The target is a DUF1652 domain-containing protein from Pseudomonas, possibly a single domain of it: MFLSALELRNIIESSFLPRRCQCTLSPDMSMTVKVYADGETDQLDLVKTGIDAHQLNGCREINELIAVLRTDLQKHYTEPGHNQGLRKAF

The starting binder is a nanobody (VHH): QVQLQESGGGLVQAGGSLRLSCAASGTTSSINMMGWYRQAPGKERELVASIYRSGFINYADSVKGRFTISRDNAKNTVYLQMNSLKPEDTAVYYCAVVLERGSPSEQPKAYWGQGTQVTVSS

This is the structural model for those sequences.
């Protein structure tokens, strides 16, 4: 299955609905995914940068990325010593 | 505008099966994704399964192997076959569609059904 860059963004962003999610893909195929806190807010609950989109060439790889992002989102809420919510590391 | 009509929910014993249906009407030519989300009391609404125009399918880990999503493009209808149901599957199940975006900078816009209750008793 071949997916356009826009289709890949659609899949990732829709996977976190109803949360707002912004997926951007640079010309060098580096992907950034931002998942916002629930509700109307600019507060970020997850920022994942440096994702190598060259390897996102099939259903398995894309679904594995989504699972990793969901796991990372949950870790953000449960890690000791961190504020709930926004993390700015990139 | 897209209108969604869900059906197929109900009460079932653990181990049983249900089939949900959701028919889309209105401005349906630009539908990219059709899917099922669920919300249990006190929890956030979460993706259960989605199917895209491209043929891409995503399942939540908790339902893989038990649930199957399919769509009938001629009827603009998505189905969720739910087998081996567990009490943990109890939730309101919402049909959702996402349209193709008008420009790359737009966020996905979801249309939601009213929800159908699925209750799995032990």
């Amino acid at each position: 299955m071949f997916l356009s860059a826009l289709e890949l963004r659609n899949i990732i962003e829709s996977s976190f609905l109803p949360r707002r999610c912004q997926c951007t893909l640079s010309p060098d195929m580096s992907m950034t995914v931002k998942v916002y806190a629930d509700g109307e807010t600019d507060q970020l609950d997850l920022v994942k940068t440096g994702i190598d989109a060259h390897q996102l060439n099939g259903c398995r790889e894309i679904n594995e990325l989504i699972a990793v992002l969901r796991t990372d989102l949950q870790k953000h809420y449960t890690e000791p010593g961190h504020n709930q919510g926004l993390r700015k590391a990139f | 505008q897209v209108q969604l009509q869900e059906s197929g929910g109900g009460l079932v014993q653990a181990g049983g099966s249900l089939r949900l249906s959701c028919a889309a009407s209105g401005t349906t030519s630009s539908i990219n994704m059709m899917g099922w989300y669920r919300q249990a009391p006190g929890k956030e609404r979460e993706l259960v399964a989605s199917i895209y125009r491209s043929g891409f399918i995503n399942y939540a880990d908790s339902v893989k192997g038990r649930f199957t999503i399919s769509r009938d493009n001629a009827k603009n209808t998505v189905y969720l076959q739910m087998n081996s149901l567990k009490p943990e599957d109890t939730a309101v199940y919402y049909c959702a569609v996402v349209l193709e975006r008008g420009s790359p900078s737009e966020q996905p816009k979801a249309y939601w059904g009213q929800g159908t209750q699925v209750t799995v008793s032990s």

Residues are numbered sequentially along each chain, not by an antibody scheme. The site is largely helical. The binder's CDR2 loop covers a mostly nonpolar patch of target Met1, Ile11, Cys59 and Ile62, beside Asn63. CDR3 meets a more polar stretch containing target Arg9, Asn10 and Glu13, while framework residues lie against target Ser14, Ser15 and Leu17 through Arg19.

All structures and binding outcomes here are computed, and none has been measured. Each step modifies the best design so far, called the reference, and is compared with it.

Q: What does Arg101→Pro/Gly102→Lys do in CDR3?

A: It is predicted to strengthen binding and becomes the reference. Arg101 forms a salt bridge with target Glu13 and a hydrogen bond to Asn10, but sits near the positive Arg9. Proline keeps only the packing against target Leu6, and Lys102 has no steady partner. Elsewhere, binder Asn32 bonds to target Asn10 and binder Phe56 reaches target Ile66. Less repulsion or a stiffer loop may outweigh the lost bonds.

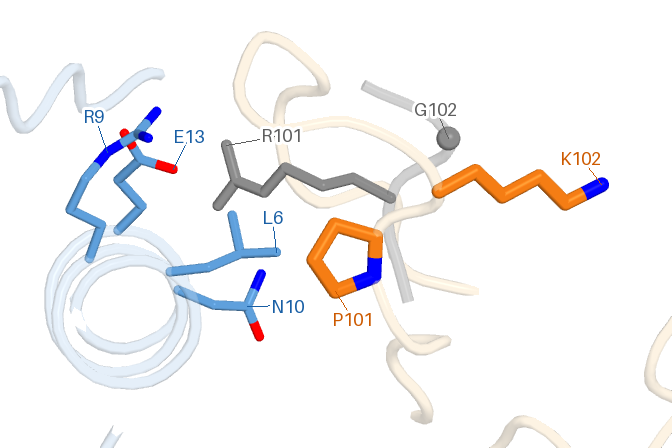
Arg101→Pro/Gly102→Lys with target Leu6, Arg9, Asn10 and Glu13, showing old side chains in gray, new ones in orange and target residues in blue. Here and below, any dashes link polar atoms that lie close in one sampled model; the text follows the consensus of the predictions, so the two can differ.

Q: How does Phe56→Tyr/Asn58→Leu fare in CDR2?

A: The pair is computed to be strongly unfavorable. Tyr56 hydrogen-bonds to target Asn63 but gives up packing against Met1, Asn63 and Ile66. Leu58 still touches target Ile66 but cannot make asparagine's bonds to Asn63 and Arg70. Binder Ile57 also loses its backbone bond to target Asn63, suggesting a less well seated loop.

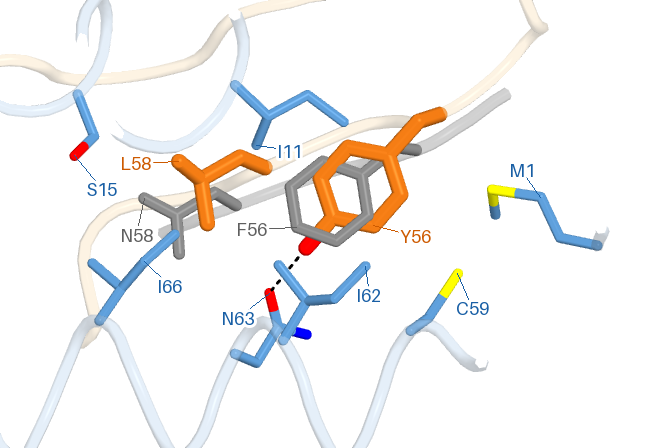
Phe56→Tyr/Asn58→Leu with target Met1, Ile11, Asn63 and Ile66.

Q: What follows from Asn32→Val/Tyr59→Thr/Gln107→Leu, one change in each CDR?

A: Binding is predicted to weaken greatly, and no reliable bound arrangement emerges. Valine cannot reproduce the bond from Asn32 to target Asn10. In the reference, Tyr59 only grazes target Arg70 and Gln107 skims the area around target Cys21, so the contacts hardly explain a loss this large.

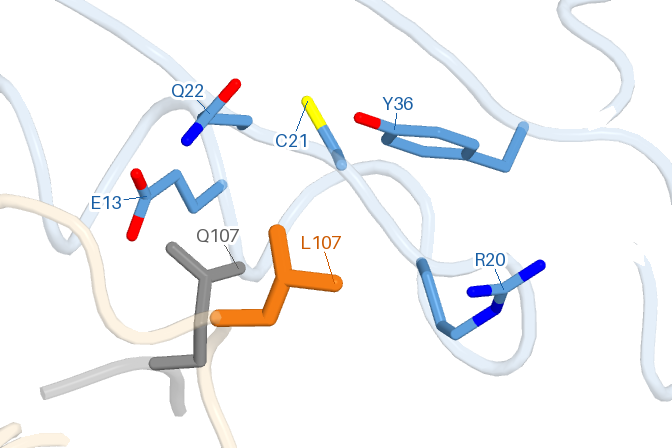
Gln107→Leu with target Glu13, Arg20, Cys21 and Gln22.

Q: What about Ser54→Glu/Phe56→Leu/Tyr59→Gln, all in CDR2?

A: This set is computed to be highly unfavorable, with the binder's placement uncertain. Glu54 puts a negative charge at a position near target Glu7, which could cause repulsion. Leu56 also shrinks a broadly packed side chain, but no single change can be blamed.

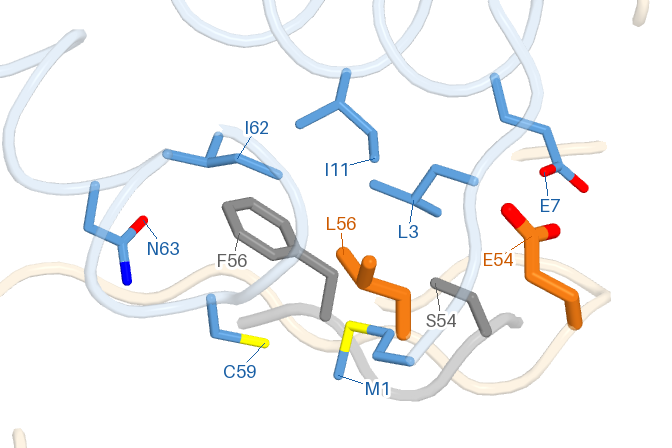
Ser54→Glu/Phe56→Leu with target Met1, Glu7, Ile11 and Cys59.

Q: How does binding respond to Phe56→Trp/Pro104→Asn?

A: It is predicted to weaken sharply, again without a trustworthy model of the complex. Tryptophan may be too bulky for the patch around target Ile11 and Ile62. Removing Pro104 could also loosen the CDR3 backbone where it bonds to target Arg9.

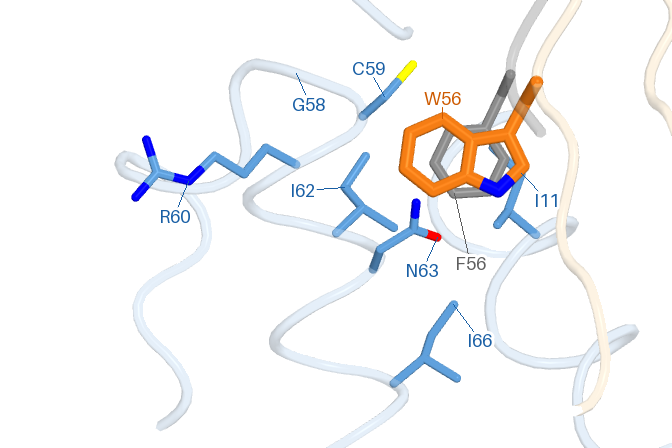
Phe56→Trp with target Ile11, Cys59, Ile62 and Asn63.

Q: What is the effect of Tyr52→Glu/Ser103→Lys/Pro104→Ala?

A: The computed effect is very unfavorable, and the new contacts cannot be assigned with confidence. Tyr52, in CDR2, rests against target Ile11 and bonds to its backbone, so a charged glutamate is plausibly a poor substitute. The CDR3 changes, near target Leu6 and Arg9, may contribute.

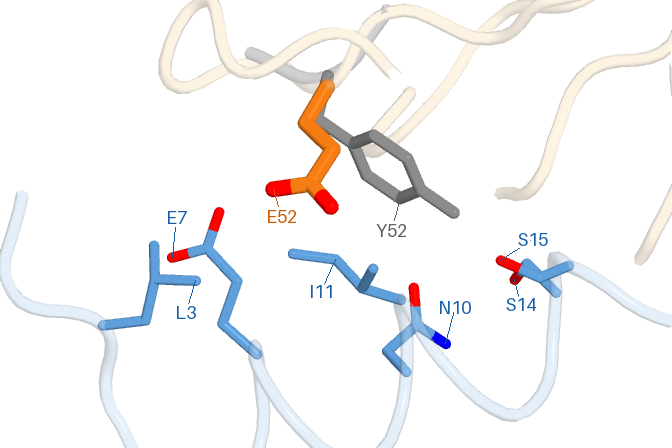
Tyr52→Glu, overlaid on the earlier design's pose, with target Glu7, Asn10, Ile11 and Ser14.

Q: Where does Ser54→Asn/Asn58→Val lead?

A: It is computed to be favorable, and both changes enter the reference. Residue 54 still only brushes target Met1, Leu3 and Glu7. Val58 gives up hydrogen bonds to target Asn63 and Arg70 but stays against Ile66, while the backbone of binder Tyr59 picks up a bond to Asn63. Binder Phe56 trades target Asn63 and Ile66 for Gly58. A compact nonpolar residue at 58 may let the CDR2 backbone settle against the helix.

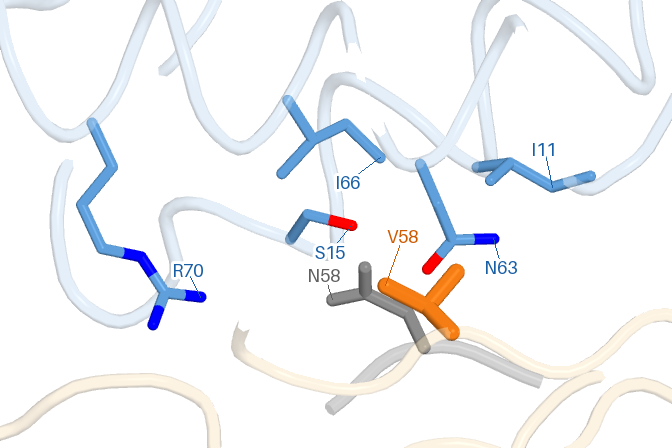
Asn58→Val with target Asn63, Ile66 and Arg70.

Q: What happens with Thr28→Ile/Ile57→Pro/Val58→Leu?

A: A large weakening is predicted. Proline has no backbone NH, and the backbone bond from residue 57 to target Asn63 disappears, a plausible cause. Leu58 adds packing against target Ile11 and Asn63 without rescuing the design. Residue 28, in CDR1, has no steady contact in either form.

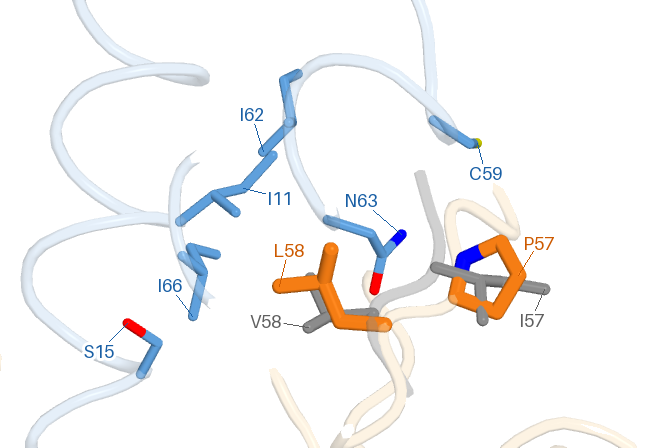
Ile57→Pro/Val58→Leu with target Ile11, Cys59, Asn63 and Ile66.

Q: And Asn54→Asp/Gly55→Met?

A: This pair is computed to be strongly unfavorable. Asp54 loses its light contact with the target, perhaps repelled by Glu7, and Met55 merely skims target Phe2, Leu3 and Glu7. Binder Tyr52 and Tyr59 lose their bonds to target Ile11 and Asn63, respectively, so the loop's shape may depend on glycine's flexibility.

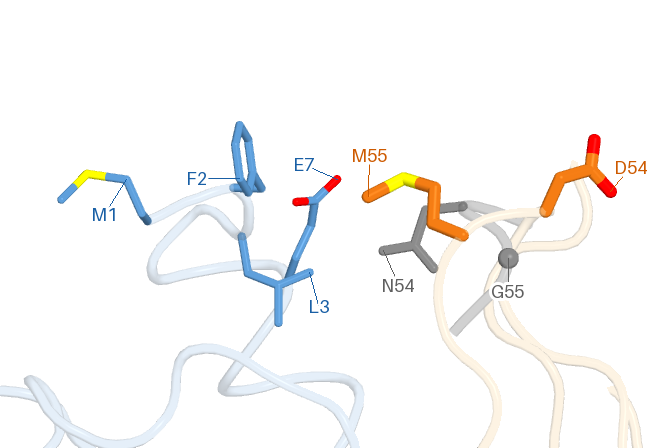
Asn54→Asp/Gly55→Met with target Met1, Phe2, Leu3 and Glu7.

Q: How does Phe56→Leu/Pro108→Glu compare with the reference?

A: It is predicted to weaken binding greatly, and the binder shifts on the target. Leu56 keeps target Ile11, Cys59 and Ile62 but loses Met1, Leu3 and Gly58. In CDR3, Pro108 rests on target Glu13, whereas glutamate brings a like charge close to it. That repulsion may outweigh new contacts with target Asn10 and Ser14.

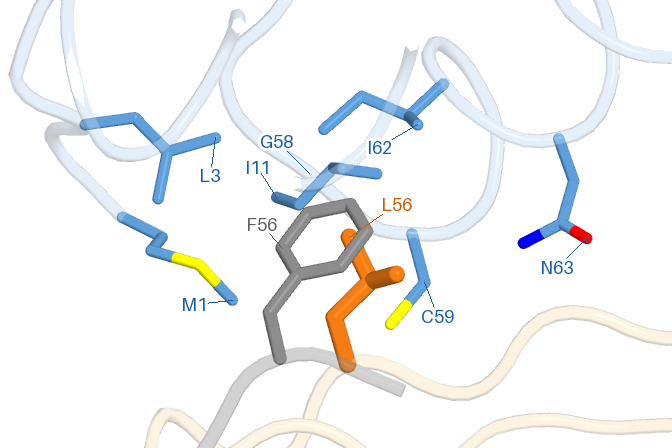
Phe56→Leu with target Met1, Leu3, Ile11, Cys59 and Ile62.

Q: What comes of Tyr52→His/Val58→Ile?

A: Predicted binding is essentially unchanged, so the reference stays. His52 still packs against target Ile11 but lacks the bond to its backbone. Ile58 keeps target Ile66 and adds Ile11 and Asn63. Both changes may be tolerated, or a gain may cancel a loss.

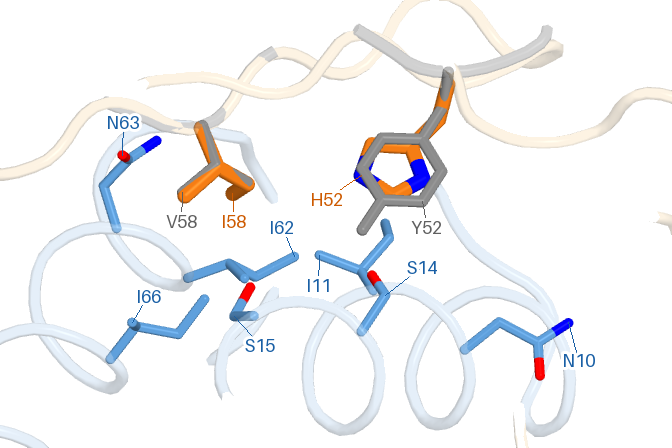
Tyr52→His/Val58→Ile with target Ile11, Ser14, Asn63 and Ile66.

Q: What does Val58→Tyr/Pro104→Ile do?

A: It is computed to be unfavorable. Tyr58 lies against target Asn63 as well as Ile66, and Ile104 gains packing and a backbone bond with target Arg9. Binder Phe56 loses target Gly58. The larger ring at 58 may nudge CDR2, but the contacts give no clear explanation.

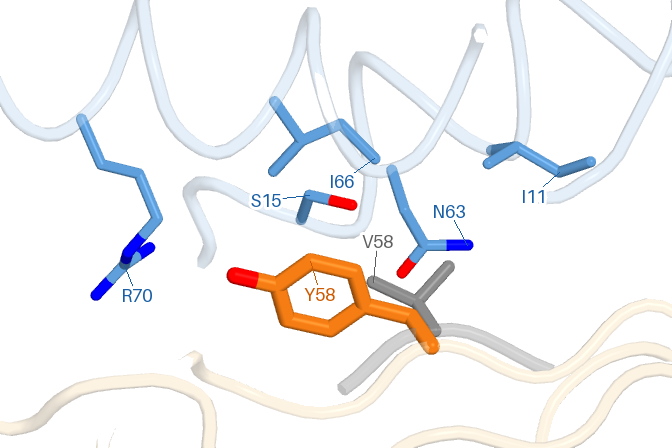
Val58→Tyr with target Asn63, Ile66 and Arg70.

Q: How does Tyr52→Leu/Tyr59→Glu turn out?

A: Binding is predicted to weaken substantially. Leu52 touches target Glu7 and Ile11 but loses the hydrogen bond, while Glu59 preserves its backbone bond to target Asn63. The His52 variant also lacks the bond to Ile11 at no net cost, so the missing ring at 52 or the new charge at 59 seems a likelier cause.

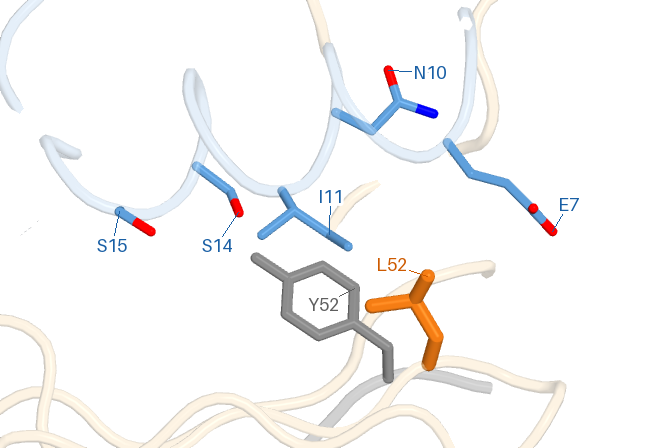
Tyr52→Leu with target Glu7, Asn10, Ile11 and Ser14.

Q: What if Asn54→Phe/Phe56→Ala moves the phenyl ring along CDR2?

A: The move is computed to be highly unfavorable. Phe54 packs against target Leu3, Glu7 and Ile11, but Ala56 scarcely reaches Ile11 and Cys59. Packing at the edge of the patch apparently cannot replace filling its center.

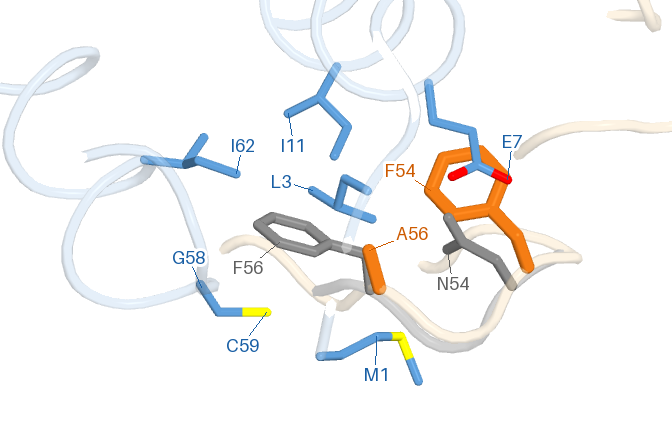
Asn54→Phe/Phe56→Ala with target Leu3, Glu7, Ile11 and Cys59.

Q: What results from Met33→Gln/Val58→Thr?

A: These changes are predicted to weaken binding sharply. Threonine resembles valine in shape but is polar, and it exchanges packing against target Ile66 for a hydrogen bond to Asn63. Binder Tyr59 loses its own bond to that residue, possibly through competition. In CDR1, Gln33 gives up a faint contact with target Ser14.

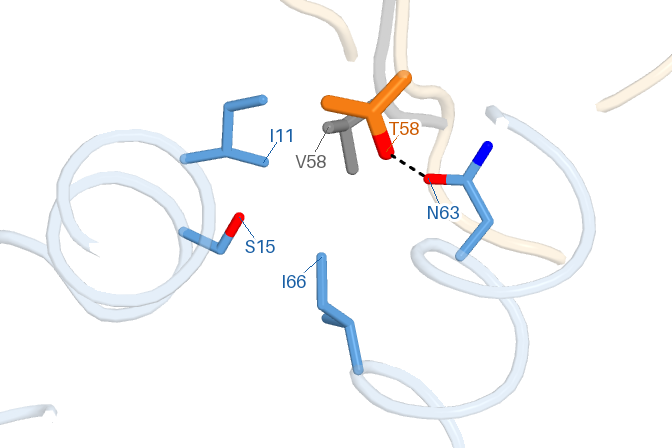
Val58→Thr with target Ile11, Ser15, Asn63 and Ile66.

Q: How does Asn54→Leu/Phe56→Val/Tyr59→Gln fare?

A: It is computed to be unfavorable. Leu54 gains target Leu3, but Val56 covers only Ile11, Cys59 and Ile62, and residue 59 no longer bonds to target Asn63. The framework contacts also rearrange: binder Tyr37 switches its bond from the backbone of target Ser14 to that of Leu17, while binder Arg45 and Leu47 lose their packing. Changes in CDR2 thus seem to be felt across the interface.

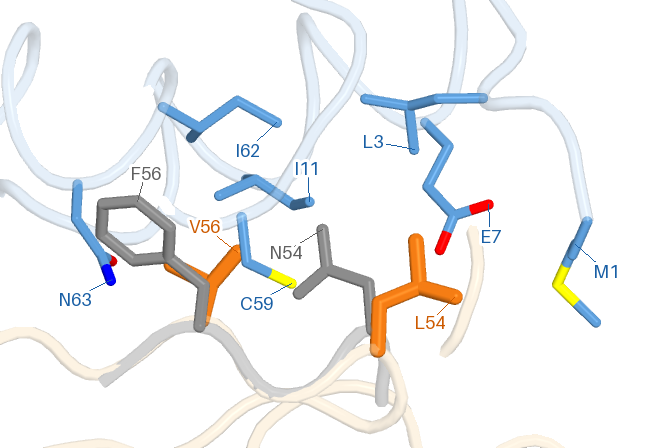
Asn54→Leu/Phe56→Val, with the old binder overlaid on the new pose, beside target Leu3, Ile11, Cys59 and Ile62.

Q: What about Tyr52→Ile/Gly55→Ser?

A: The pair is predicted to weaken binding greatly, and the modelled complex is too uncertain to interpret. Isoleucine removes the ring that lies against target Ile11, and serine restricts the backbone near target Met1. Either could unsettle CDR2.

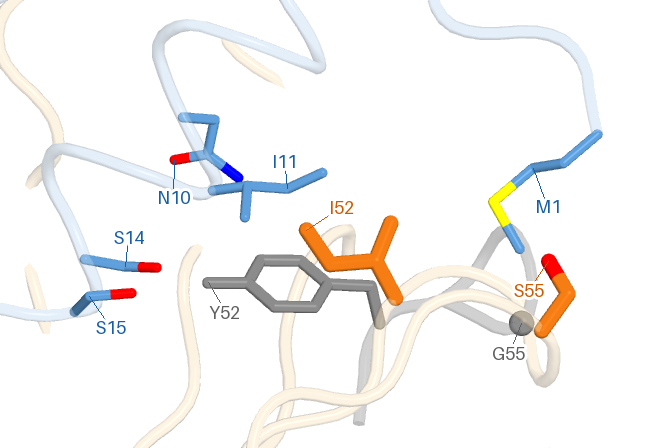
Tyr52→Ile/Gly55→Ser with target Met1, Asn10, Ile11 and Ser14.

Q: What is the outcome of Tyr52→Trp/Asn54→Ser?

A: The computed outcome is unfavorable. Trp52 spreads over target Asn10, Ile11 and Ser14 but makes no bond to the Ile11 backbone, and its larger ring may fit less comfortably. Ser54, a return to the starting residue, only grazes target Glu7, though its share cannot be separated.

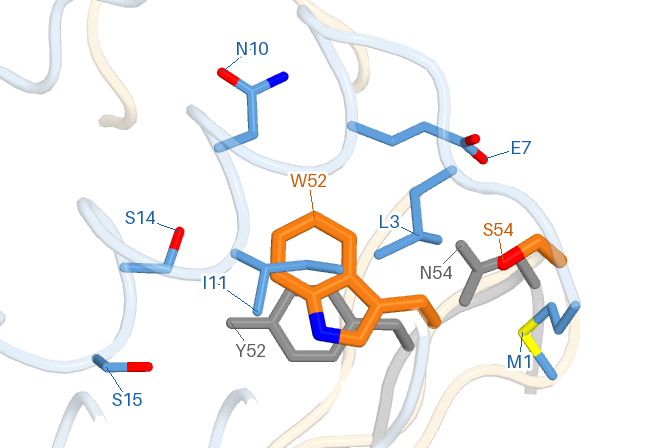
Tyr52→Trp/Asn54→Ser with target Glu7, Asn10, Ile11 and Ser14.

Q: What happens with Ser30→Asn/Phe56→Leu/Leu99→Tyr?

A: The set is predicted to strengthen binding and becomes the reference. Leu56 keeps target Met1, Ile11 and Cys59 while giving up Leu3, Gly58 and Ile62. Binder residues 30, in CDR1, and 99, in CDR3, have no steady target contact before or after, so the contacts do not explain the gain. The earlier losses with Leu56 may owe much to the changes accompanying it.

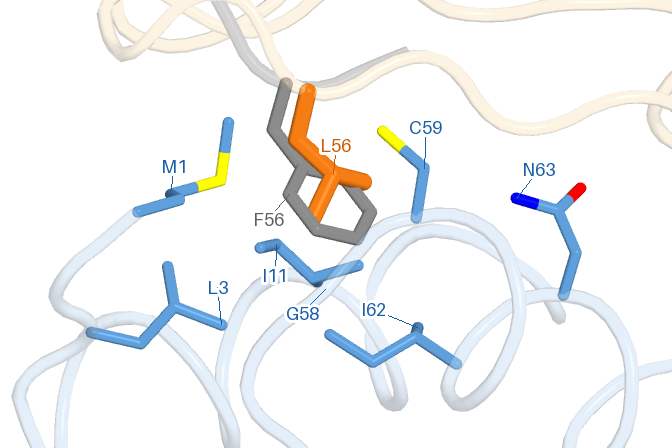
Phe56→Leu with target Met1, Ile11, Gly58, Cys59 and Ile62.

The best design overall carries Ser30→Asn/Ser54→Asn/Phe56→Leu/Asn58→Val/Leu99→Tyr/Arg101→Pro/Gly102→Lys. Its interface is modelled with confidence, and it is predicted to bind far more strongly than the starting nanobody.

Its sequence is: QVQLQESGGGLVQAGGSLRLSCAASGTTSNINMMGWYRQAPGKERELVASIYRNGLIVYADSVKGRFTISRDNAKNTVYLQMNSLKPEDTAVYYCAVVYEPKSPSEQPKAYWGQGTQVTVSS

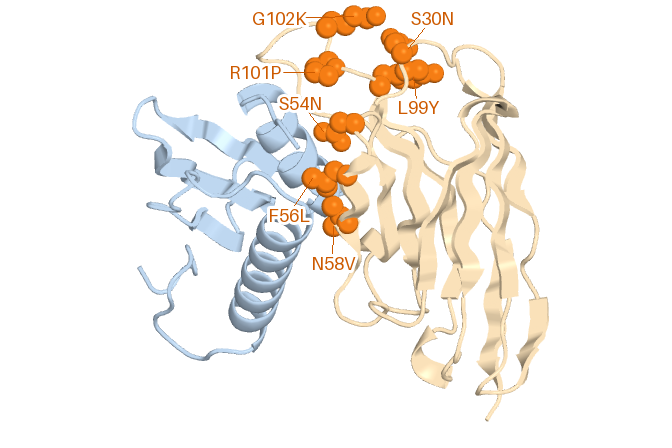
The whole final complex, with the target pale blue, the binder pale orange and side chains that differ from the start as orange spheres.

What this target wants must be inferred, since every step combines changes. In CDR2, the predictions favor a modest aromatic ring at binder position 52 against target Ile11, either tyrosine or possibly histidine. They favor leucine or phenylalanine at 56, depending on the other changes, to cover target Met1, Ile11 and Cys59. At 58 they favor valine, or perhaps isoleucine, against target Ile66, with the backbones of binder residues 57 and 59 free to bond to target Asn63.

In CDR3, the favored design places Pro101 against target Leu6 and Asn10, the Pro104 backbone at target Arg9, and Pro108 against target Glu13. It also keeps its framework contacts: binder Tyr37 with target Ser14 and Leu17, binder Leu47 with Ser15, binder Arg45 and Trp112 with Pro18, and a salt bridge from binder Glu44 to Arg19.

The predictions disfavor designs with acidic residues at binder positions 54 or 108, near target Glu7 and Glu13. They likewise disfavor those with a nonaromatic residue or tryptophan at 52, a replacement for Gly55, a very small or oversized side chain at 56, proline at 57, or leucine, tyrosine or threonine at 58.